The target is phosphoglycerate kinase from Stenotrophomonas, and the binder is an antibody Fv with one heavy and one light chain, each numbered sequentially.

Target sequence: MGLDMFAGKTRKDVVDNTAVPIMEWRKHPDLHGYMQALYASRSGCKDPMKFNKKPLFLSRQDLEDLRQAVLSGQLPKTEGHFFGESLPEEQHFDLIFIDGACRLIDQGWNVFYDSWW
Starting design: VH: DVQLQESGPSLVKPSQTLSLTCSVTGDDIKKGRNSWIRKFPGNRLEYMGYVRYEGQIYYNPSLKSRISITRDTSKNQYYLDLNSVTTEDTATYYCANRQLQYWGQGTLVTVSA VL: DIVLTQSPATLSVTPGNSVSLSCRASQSIDYFLHWYQQKSHESPRLLIKYATYRVSGIPSRFSGSGSGTDFTLSINSVETEDFGMYFCQQSYDLPLTFGGGTKLEIK

In silico complex, binder last:
Amino acid sequence: MGLDMFAGKTRKDVVDNTAVPIMEWRKHPDLHGYMQALYASRSGCKDPMKFNKKPLFLSRQDLEDLRQAVLSGQLPKTEGHFFGESLPEEQHFDLIFIDGACRLIDQGWNVFYDSWW
Amino acid sequence: DVQLQESGPSLVKPSQTLSLTCSVTGDDIKKGRNSWIRKFPGNRLEYMGYVRYEGQIYYNPSLKSRISITRDTSKNQYYLDLNSVTTEDTATYYCANRQLQYWGQGTLVTVSA
Amino acid sequence: DIVLTQSPATLSVTPGNSVSLSCRASQSIDYFLHWYQQKSHESPRLLIKYATYRVSGIPSRFSGSGSGTDFTLSINSVETEDFGMYFCQQSYDLPLTFGGGTKLEIK
């Protein structure tokens, strides 16, 4: 039980069995909270439970915005039952993901975030 | 404390189906990627495929339609079936979860007449 | 499939000396390269993920470097428990693939 977080790439506009996993985080709730807010702003759906197990595709601009939020310490402090707590070391992984994802998008890939909680 | 354990026969005859079970404790297989990998004599590792959170399946094209990976989430187990085996399928078979972070001990399966 | 070529195939070293193991990818895999150790009769053990990140519990004498196509695992001051096989593995594309391995043995 707890927050499991993934990122992947695909050539398609949907996530299926050809999607390639590229990153995992375990219990990084502040990143998850950022992604949930982004999902809500696009879908109009404010219920956090509706984001569970929903892939969120990220544009290059989404990733640049996320980079600035990470670098400026502005990921939302996010809590949830069994979500754990974001650690300072997670900034390093977030930046690896963002840099890699931007390069993948430049190569014609689509990049998504997903979670299971 | 995540642990994986492979179980199944150690000897299979050619043309039969190789069937293995991975039993997982300390983690919930519904929430992650559950993989099978094999190591041939001579230390070559081959990624075989996975089953992941919504039951989604990936199979290495090198195994074509011979492979099936399934799971029983109520038992926290997942399974490998490899059909129509030949002696070239002799290998140590491992289960692993997540991004291949946790591995089972491996089980040697020999395919011989 | 992405081919990972490890060199050398065998590396003989006296304990206390330092070594570098090479992994080269057939195409750019960015930072999506991982290193495993496998001792005799054991399962693979993850050492380094995403080219440079040492997994918790792994001794600091292990380090990883590189990106794109050329990657290195360095072991500073090799200890006797370090002898065994070392594999690289890429997660840039499916199927996931492994290098052929480098055997680290006592000189």
């Amino acid at each position: 039980m707890g927050l499991d977080m993934f990122a992947g790439k695909t050539r398609k506009d949907v996530v299926d069995n050809t999607a390639v996993p590229i990153m995992e985080w375990r219990k990084h709730p502040d990143l998850h909270g950022y992604m949930q807010a982004l999902y809500a702003s696009r879908s109009g759906c404010k219920d956090p439970m509706k984001f569970n197990k929903k892939p969120l595709f990220l544009s290059r601009q989404d990733l640049e915005d996320l980079r600035q939020a990470v670098l400026s310490g502005q990921l939302p402090k996010t809590e949830g039952h069994f979500f754990g707590e974001s650690l300072p070391e997670e900034q390093h992984f977030d930046l690896i993901f963002i840099d890699g994802a931007c390069r993948l998008i430049d190569q014609g890939w689509n990049v998504f975030y997903d979670s299971w909680w | 404390d995540v642990q994986l354990q492979e179980s199944g026969p150690s000897l299979v005859k050619p043309s039969q189906t190789l069937s293995l079970t991975c039993s997982v404790t300390g983690d919930d297989i519904k929430k992650g990627r559950n993989s099978w990998i094999r190591k041939f004599p001579g230390n070559r590792l081959e990624y075989m495929g996975y089953v992941r959170y919504e039951g989604q399946i990936y199979y290495n094209p090198s195994l074509k339609s011979r492979i099936s990976i399934t799971r029983d989430t109520s038992k926290n187990q997942y399974y490998l079936d490899l059909n129509s085996v030949t002696t070239e399928d002799t290998a140590t078979y491992y289960c692993a979860n997540r991004q291949l972070q946790y591995w089972g001990q491996g089980t040697l399966v020999t395919v011989s007449a | 499939d992405i081919v990972l070529t490890q060199s050398p195939a065998t590396l003989s070293v006296t304990p206390g000396n330092s070594v570098s193991l090479s992994c080269r990818a057939s195409q750019s895999i960015d930072y999506f390269l991982h290193w495993y150790q496998q001792k005799s009769h054991e399962s693979p053990r993850l050492l380094i993920k995403y080219a440079t990140y040492r997994v918790s519990g792994i001794p600091s004498r292990f380090s990883g470097s590189g990106s794109g196509t050329d990657f290195t695992l360095s072991i500073n001051s090799v200890e006797t428990e370090d002898f065994g096989m070392y594999f690289c593995q890429q997660s840039y594309d499916l199927p996931l693939t492994f290098g052929g391995g480098t055997k680290l043995e006592i000189k």

Every structure and every effect on binding described here was computed by a prediction model; none was measured in a laboratory.

Trial 1 combined heavy p.Tyr53Arg/light p.Asp30Leu, and the pair ranked far better than the starting design, so it became the reference. Heavy position 53, in CDR-H2, kept its contacts with target Phe6 and Trp116, while a hydrogen bond to target Asp114 became a salt bridge. In CDR-L1, Leu30 gave up the salt bridge of Asp30 with target Arg103 but lay against Arg103 and Leu104. The opposite charges of Arg53 and Asp114 may have helped, though the two mutations were not separated.

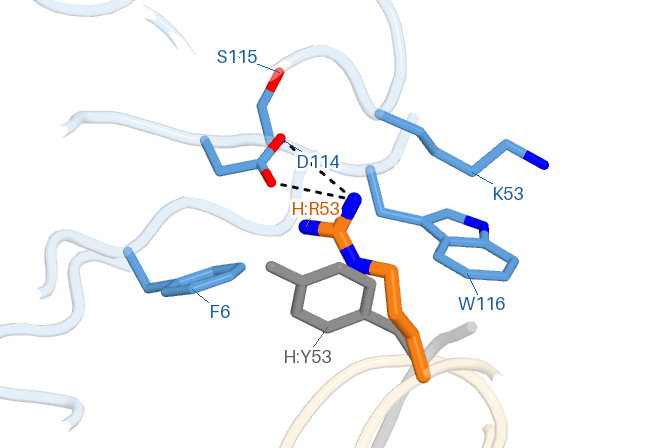
Heavy p.Tyr53Arg with target Phe6, Lys53, Asp114, Ser115 and Trp116; the old side chain is gray, the new one orange and the target's residues blue. Only one of the repeated predictions is pictured each time, with dashes for its possible hydrogen bonds; the text counts only contacts that most of the models share.

Trial 2 brought in heavy p.Lys31Asn/p.Arg52Pro and light p.Lys49Arg/p.Tyr50Leu, which ranked far worse; the reference stood. Light Tyr50, in CDR-L2, had touched target Ile22, Met23 and Phe93 and hydrogen-bonded to the backbone of Ile22; Leu50 kept only Met23. Heavy Asn31, in CDR-H1, lost the contacts of Lys31 with target Gly2 and Asp4. Losing the aromatic ring at light 50 probably hurt, but four changes were made at once.

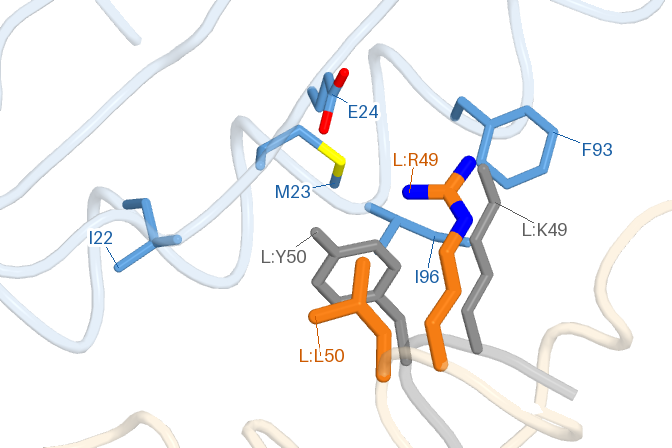
Light p.Tyr50Leu and p.Lys49Arg with target Ile22, Met23, Glu24, Phe93 and Ile96.

With heavy p.Tyr50Phe/p.Ile57Ser and light p.Tyr31Trp/p.Tyr53Val, trial 3 ranked worse, and the reference was kept. In CDR-H2, Phe50 lost the contact of Tyr50 with target Pro21, and Ser57 lost a backbone hydrogen bond to Asn17. Light Trp31, in CDR-L1, reached target Asp99 and Arg103 as well as Ile96 and Gly100, but without the hydrogen bonds of Tyr31. Val53, in CDR-L2, still touched Phe93. The contacts do not single out a cause.

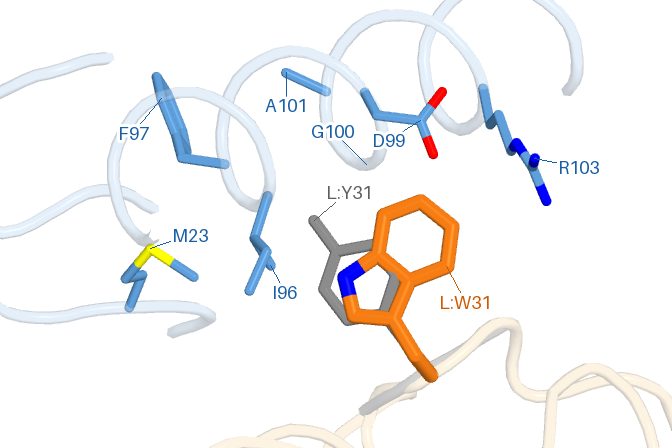
Light p.Tyr31Trp with target Met23, Ile96, Phe97, Asp99, Gly100, Ala101 and Arg103.

Trial 4 paired heavy p.Arg53Gly/light p.Tyr50Phe and ranked level with the reference, which was not replaced. Gly53 had no steady contact, so the salt bridge to target Asp114 vanished. Light Phe50 lost the hydrogen bond to Ile22 but rested on Met23 and Ile96. A plausible reading is that the ring matters more than the hydroxyl at light 50. The result also argues against treating heavy Arg53 as indispensable.

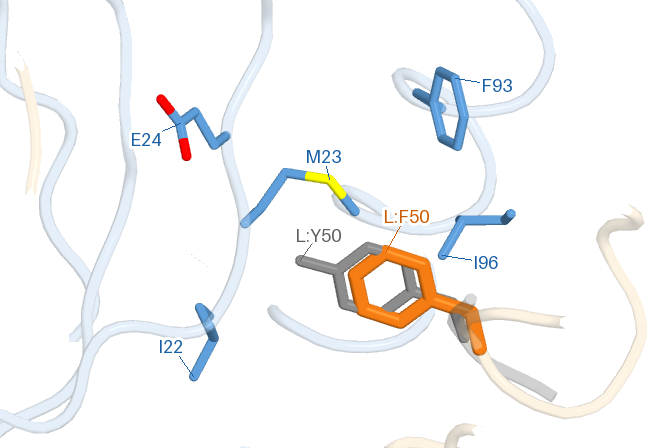
Light p.Tyr50Phe with target Ile22, Met23, Glu24, Phe93 and Ile96.

In trial 5, heavy p.Arg52Ile and light p.Lys49Phe/p.Tyr50Glu ranked far worse, leaving the reference unchanged. Heavy Ile52, in CDR-H2, lost the contact of Arg52 with target Phe6. Light Phe49, a framework position, still lay against Phe93, whereas Glu50 made only faint contacts with Ile22, Met23 and Ile96. A charged side chain probably suits this largely hydrophobic patch poorly, although the other two mutations may have contributed.

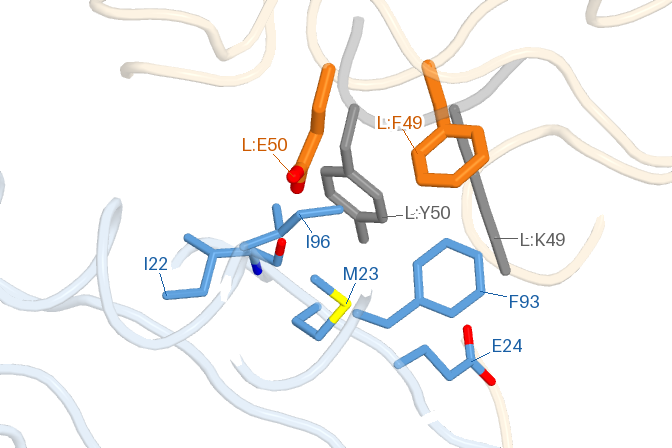
Light p.Tyr50Glu and p.Lys49Phe with target Ile22, Met23, Glu24, Phe93 and Ile96.

Trial 6, with heavy p.Asp28Val/p.Arg33Val/p.Gln56His and light p.Tyr31Trp, ranked about even with the reference, which stayed. In CDR-H1, Val28 remained marginal near target Met1, while Val33 rested on Pro21. His56, in CDR-H2, touched Asp16 and Asn17. Light Trp31 contacted Asp99, Gly100 and Arg103 but lost Ile96. Elsewhere, heavy Lys31 gained a salt bridge with Asp4 as heavy Arg53 lost its own with Asp114, so gains and losses may have offset each other.

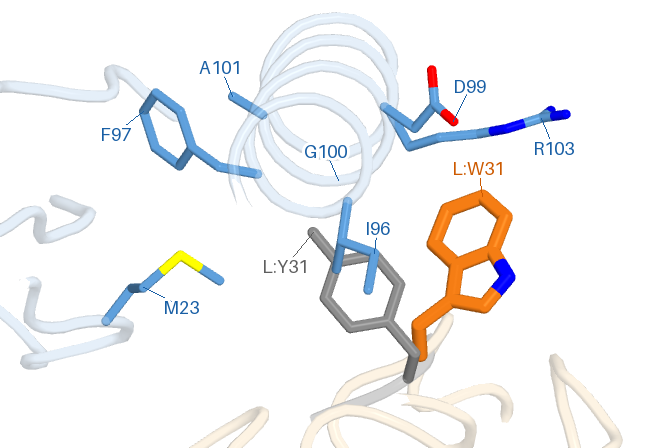
Light p.Tyr31Trp with target Met23, Ile96, Phe97, Asp99, Gly100, Ala101 and Arg103.

Trial 7 joined heavy p.Lys30Pro and light p.Phe32Arg/p.Thr52Val; it ranked far worse and was dropped. In the reference, heavy Lys30 (CDR-H1) lay against target Trp116, light Phe32 (CDR-L1) sat against Ile22 and Leu104, and light Thr52 (CDR-L2) had no steady contact. The model could not place the new complex reliably, so no new contacts can be read. Swapping a hydrophobic ring for a positive charge at light 32 is a likely problem, but not an isolated one.

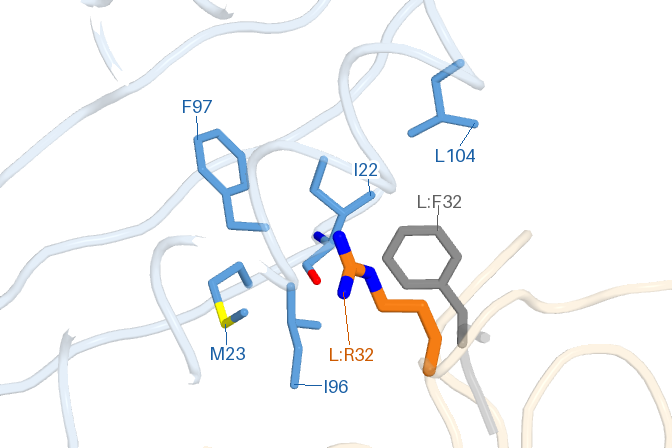
Light p.Phe32Arg with target Ile22, Met23, Ile96, Phe97 and Leu104.

Trial 8 put together heavy p.Ile57Thr and light p.Leu30Asp/p.Tyr53Gly/p.Tyr92Trp. It ranked better and became the new reference. Light Asp30 restored the salt bridge with target Arg103. Trp92, in CDR-L3, kept its backbone hydrogen bond to Lys9 and its contact with Leu104, but lost the hydrogen bond of Tyr92 to Gln107. Gly53 nearly gave up Phe93, and heavy Thr57 lost the bond to Asn17. Restored charge pairing at light 30 may have helped, with credit still shared among four mutations.

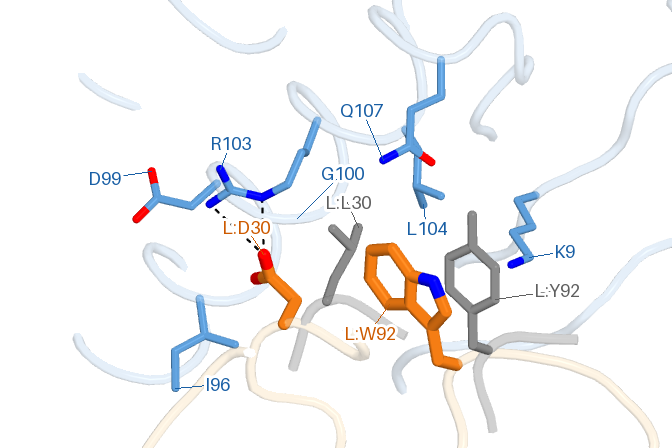
Light p.Tyr92Trp and p.Leu30Asp with target Lys9, Ile96, Asp99, Gly100, Arg103, Leu104 and Gln107.

For trial 9, heavy p.Gln99Leu and light p.Asp30Ile/p.Phe32Trp/p.Leu94Phe ranked worse, so the reference held. Several contacts actually grew: heavy Leu99 (CDR-H3) touched target Pro21, Met23 and Glu24, and light Phe94 (CDR-L3) added Pro21 to Val20. Light Trp32 exchanged Met23 and Ile96 for Gly100 and Leu104. Ile30, however, lost the salt bridge with Arg103, a possible cost that the other three changes leave unproven.

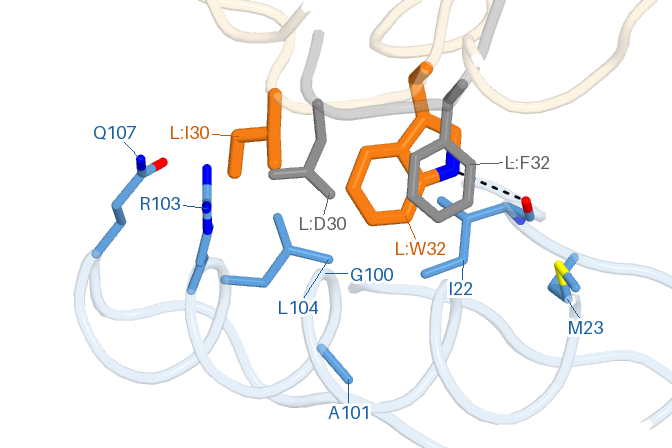
Light p.Phe32Trp and p.Asp30Ile with target Ile22, Met23, Gly100, Ala101, Arg103, Leu104 and Gln107.

Trial 10 made heavy p.Lys31Arg and light p.Gly53Tyr/p.Leu94Gln; it ranked better and was carried forward as the reference. Heavy Arg31 formed a salt bridge with target Asp4 and hydrogen bonds to the backbones of Gly2 and Trp116, where Lys31 had bonded to Gly2 alone. Light Tyr53 covered Glu89, His92 and Phe93, which Gly53 had hardly touched, and Gln94 still met Val20. Both larger side chains plausibly helped, but their effects were not separated.

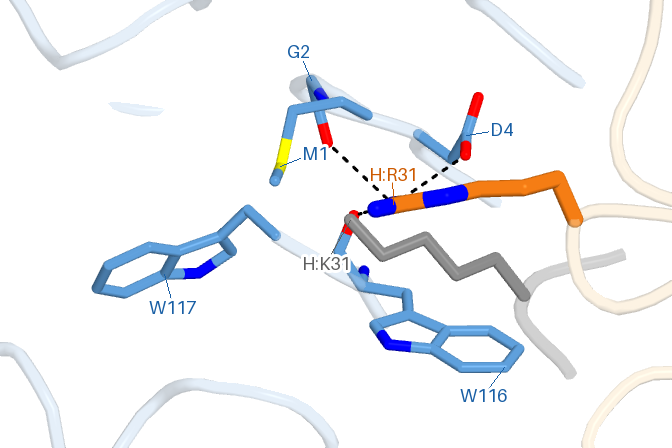
Heavy p.Lys31Arg with target Met1, Gly2, Asp4, Trp116 and Trp117.

Trial 11 changed only CDR-L2, with light p.Tyr50Asn/p.Tyr53Ile, and ranked far worse; the reference remained. Tyr50 had rested on target Met23, Phe93 and Ile96, and Tyr53 on Glu89, His92 and Phe93. No dependable placement was predicted afterward, so the new contacts are unknown. Removing both aromatic rings is the likeliest explanation, without showing which mattered more.

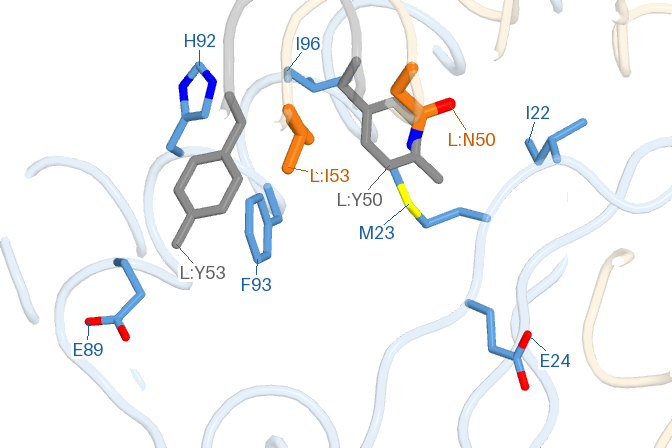
Light p.Tyr50Asn and p.Tyr53Ile with target Ile22, Met23, Glu24, Glu89, His92, Phe93 and Ile96.

Trial 12 introduced light p.Asp30His/p.Thr52Asp. It ranked worse, and the reference was retained. His30 still touched and hydrogen-bonded target Arg103, but the salt bridge was gone. Asp52 gained a hydrogen bond to His92, while neighboring light Tyr53 lost its contact with that residue. Loss of the negative charge facing Arg103 probably counted against the pair.

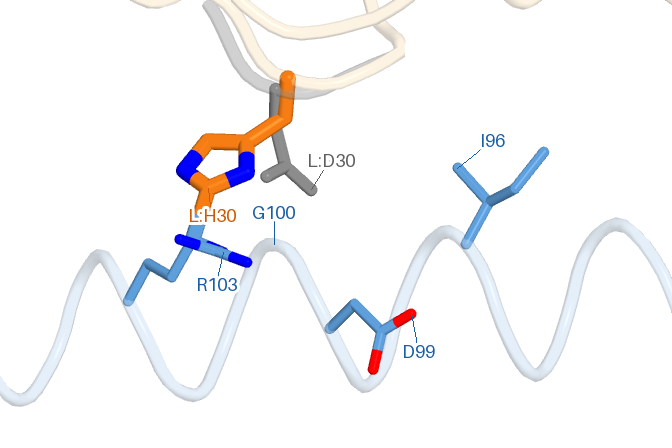
Light p.Asp30His with target Ile96, Asp99, Gly100 and Arg103.

Trial 13 carried heavy p.Arg52Lys/p.Arg98His and light p.Asp30Thr/p.Tyr53Arg, and ranked far worse, so nothing was carried forward. Light Arg53 found a salt bridge with target Glu90 but surrendered Glu89 and His92. Thr30 lost the salt bridge with Arg103, and heavy His98, in CDR-H3, lost the one with Asp4. Exchanging the aromatic ring at light 53 for a charge may have cost more than the new pairing returned, though the set cannot be untangled.

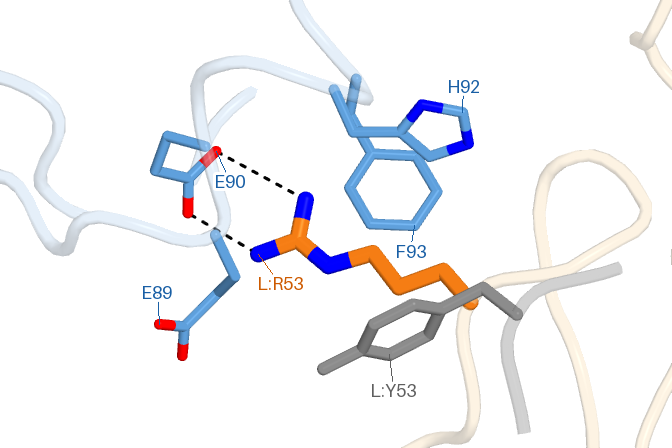
Light p.Tyr53Arg with target Glu89, Glu90, His92 and Phe93.

In trial 14, heavy p.Lys30Glu/p.Arg53Tyr/p.Arg98Phe and light p.Trp92Leu ranked far worse, and the reference stayed put. Light Leu92 kept the backbone hydrogen bond to target Lys9 and the contact with Leu104, but lost Gly100 and Arg103. Heavy Tyr53 lost the salt bridge with Asp114 while touching Phe6 and Trp116; Phe98 exchanged its salt bridge with Asp4 for contacts with Pro21 and Glu24. The smaller, nonaromatic side chain at light 92 is one plausible cause among several.

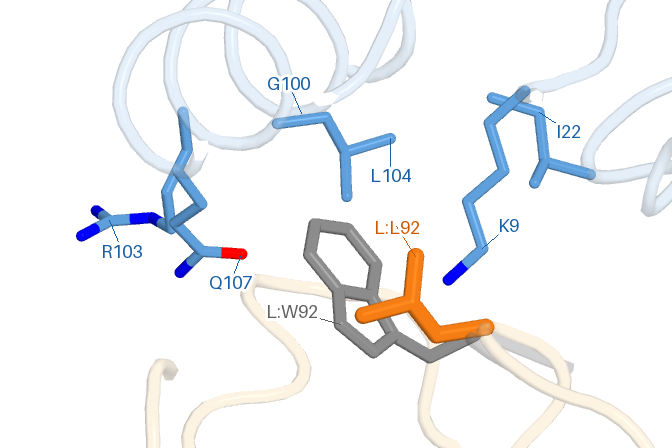
Light p.Trp92Leu with target Lys9, Ile22, Gly100, Arg103, Leu104 and Gln107.

Trial 15 assembled heavy p.Arg53Gln and light p.Asp30Glu/p.Phe32Met/p.Asp93Phe; the result ranked far worse and was set aside. Before the change, light Phe32 lay against target Ile22, Met23 and Ile96, and Asp93 (CDR-L3) formed a salt bridge with Lys9. The predicted placement was again unreliable, so the contacts cannot explain the drop. Phe93 does remove the negative charge that faced Lys9, which may be part of it.

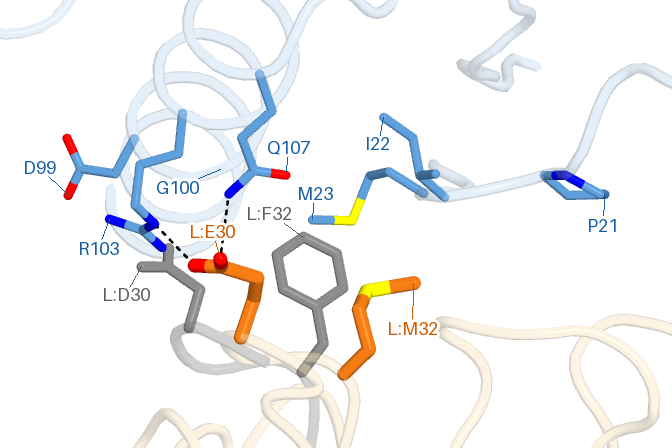
Light p.Asp30Glu and p.Phe32Met with target Pro21, Ile22, Met23, Asp99, Gly100, Arg103 and Gln107.

Trial 16 tested heavy p.Arg98Leu/light p.Tyr31His and ranked on a par with the reference, which was not replaced. Leu98 lost the salt bridge with target Asp4 but also removed a positive charge close to Arg26, and it rested on that residue instead. Light His31 kept the contact with Ile96. The lost attraction and the relieved repulsion may have balanced.

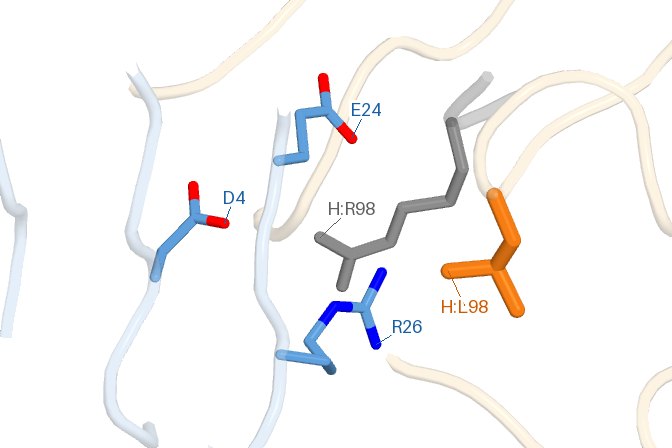
Heavy p.Arg98Leu with target Asp4, Glu24 and Arg26.

The best design overall was therefore the one from trial 10, which ranked far better than the start. Its net changes are heavy p.Lys31Arg/p.Tyr53Arg/p.Ile57Thr and light p.Tyr92Trp/p.Leu94Gln.

Final design: VH: DVQLQESGPSLVKPSQTLSLTCSVTGDDIKRGRNSWIRKFPGNRLEYMGYVRREGQTYYNPSLKSRISITRDTSKNQYYLDLNSVTTEDTATYYCANRQLQYWGQGTLVTVSA VL: DIVLTQSPATLSVTPGNSVSLSCRASQSIDYFLHWYQQKSHESPRLLIKYATYRVSGIPSRFSGSGSGTDFTLSINSVETEDFGMYFCQQSWDQPLTFGGGTKLEIK

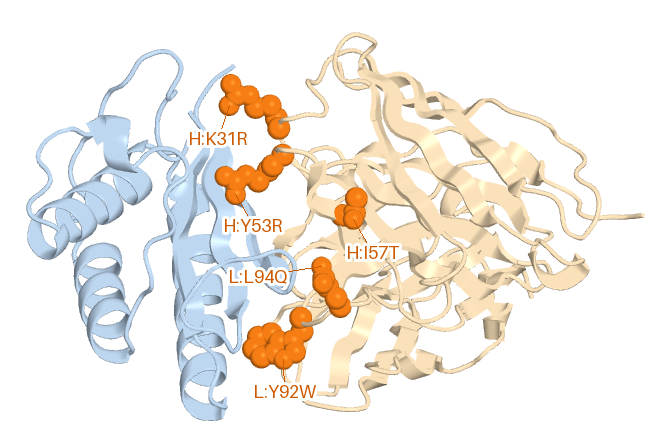
The whole final complex, with the target pale blue, the binder pale orange and the side chains that differ from the start shown as orange spheres.

What this target wants, as far as the predictions go, is a light chain that covers its hydrophobic surface with aromatic rings. Light 50 favors Tyr or Phe against Met23, Phe93 and Ile96; Leu, Glu and Asn all appeared in sets that ranked far worse. Phe is favored at light 32, and a large aromatic at light 92. Tyr looks best at light 53, though Gly was tolerated within one improved set. Around these rings, light Asp30 suits Arg103 and light Asp93 suits Lys9; Asp30 is the better supported, despite Leu30 having been part of an early gain.

On the heavy chain, the predictions favor a long, positively charged residue at 31, preferably Arg, near Asp4 and the backbones of Gly2 and Trp116. Arg53 can pair with Asp114, but Gly53 ranked level alongside another change, so its value is uncertain. Heavy 98 need not be Arg, since Leu held level, and light 31 accepted His or, in one of two sets, Trp. The choices to avoid are charged or small polar residues at light 50, Arg at light 32 or 53, and loss of the negative charge at light 30. Because nearly all of these mutations were tested in groups, each preference is a lead to test singly.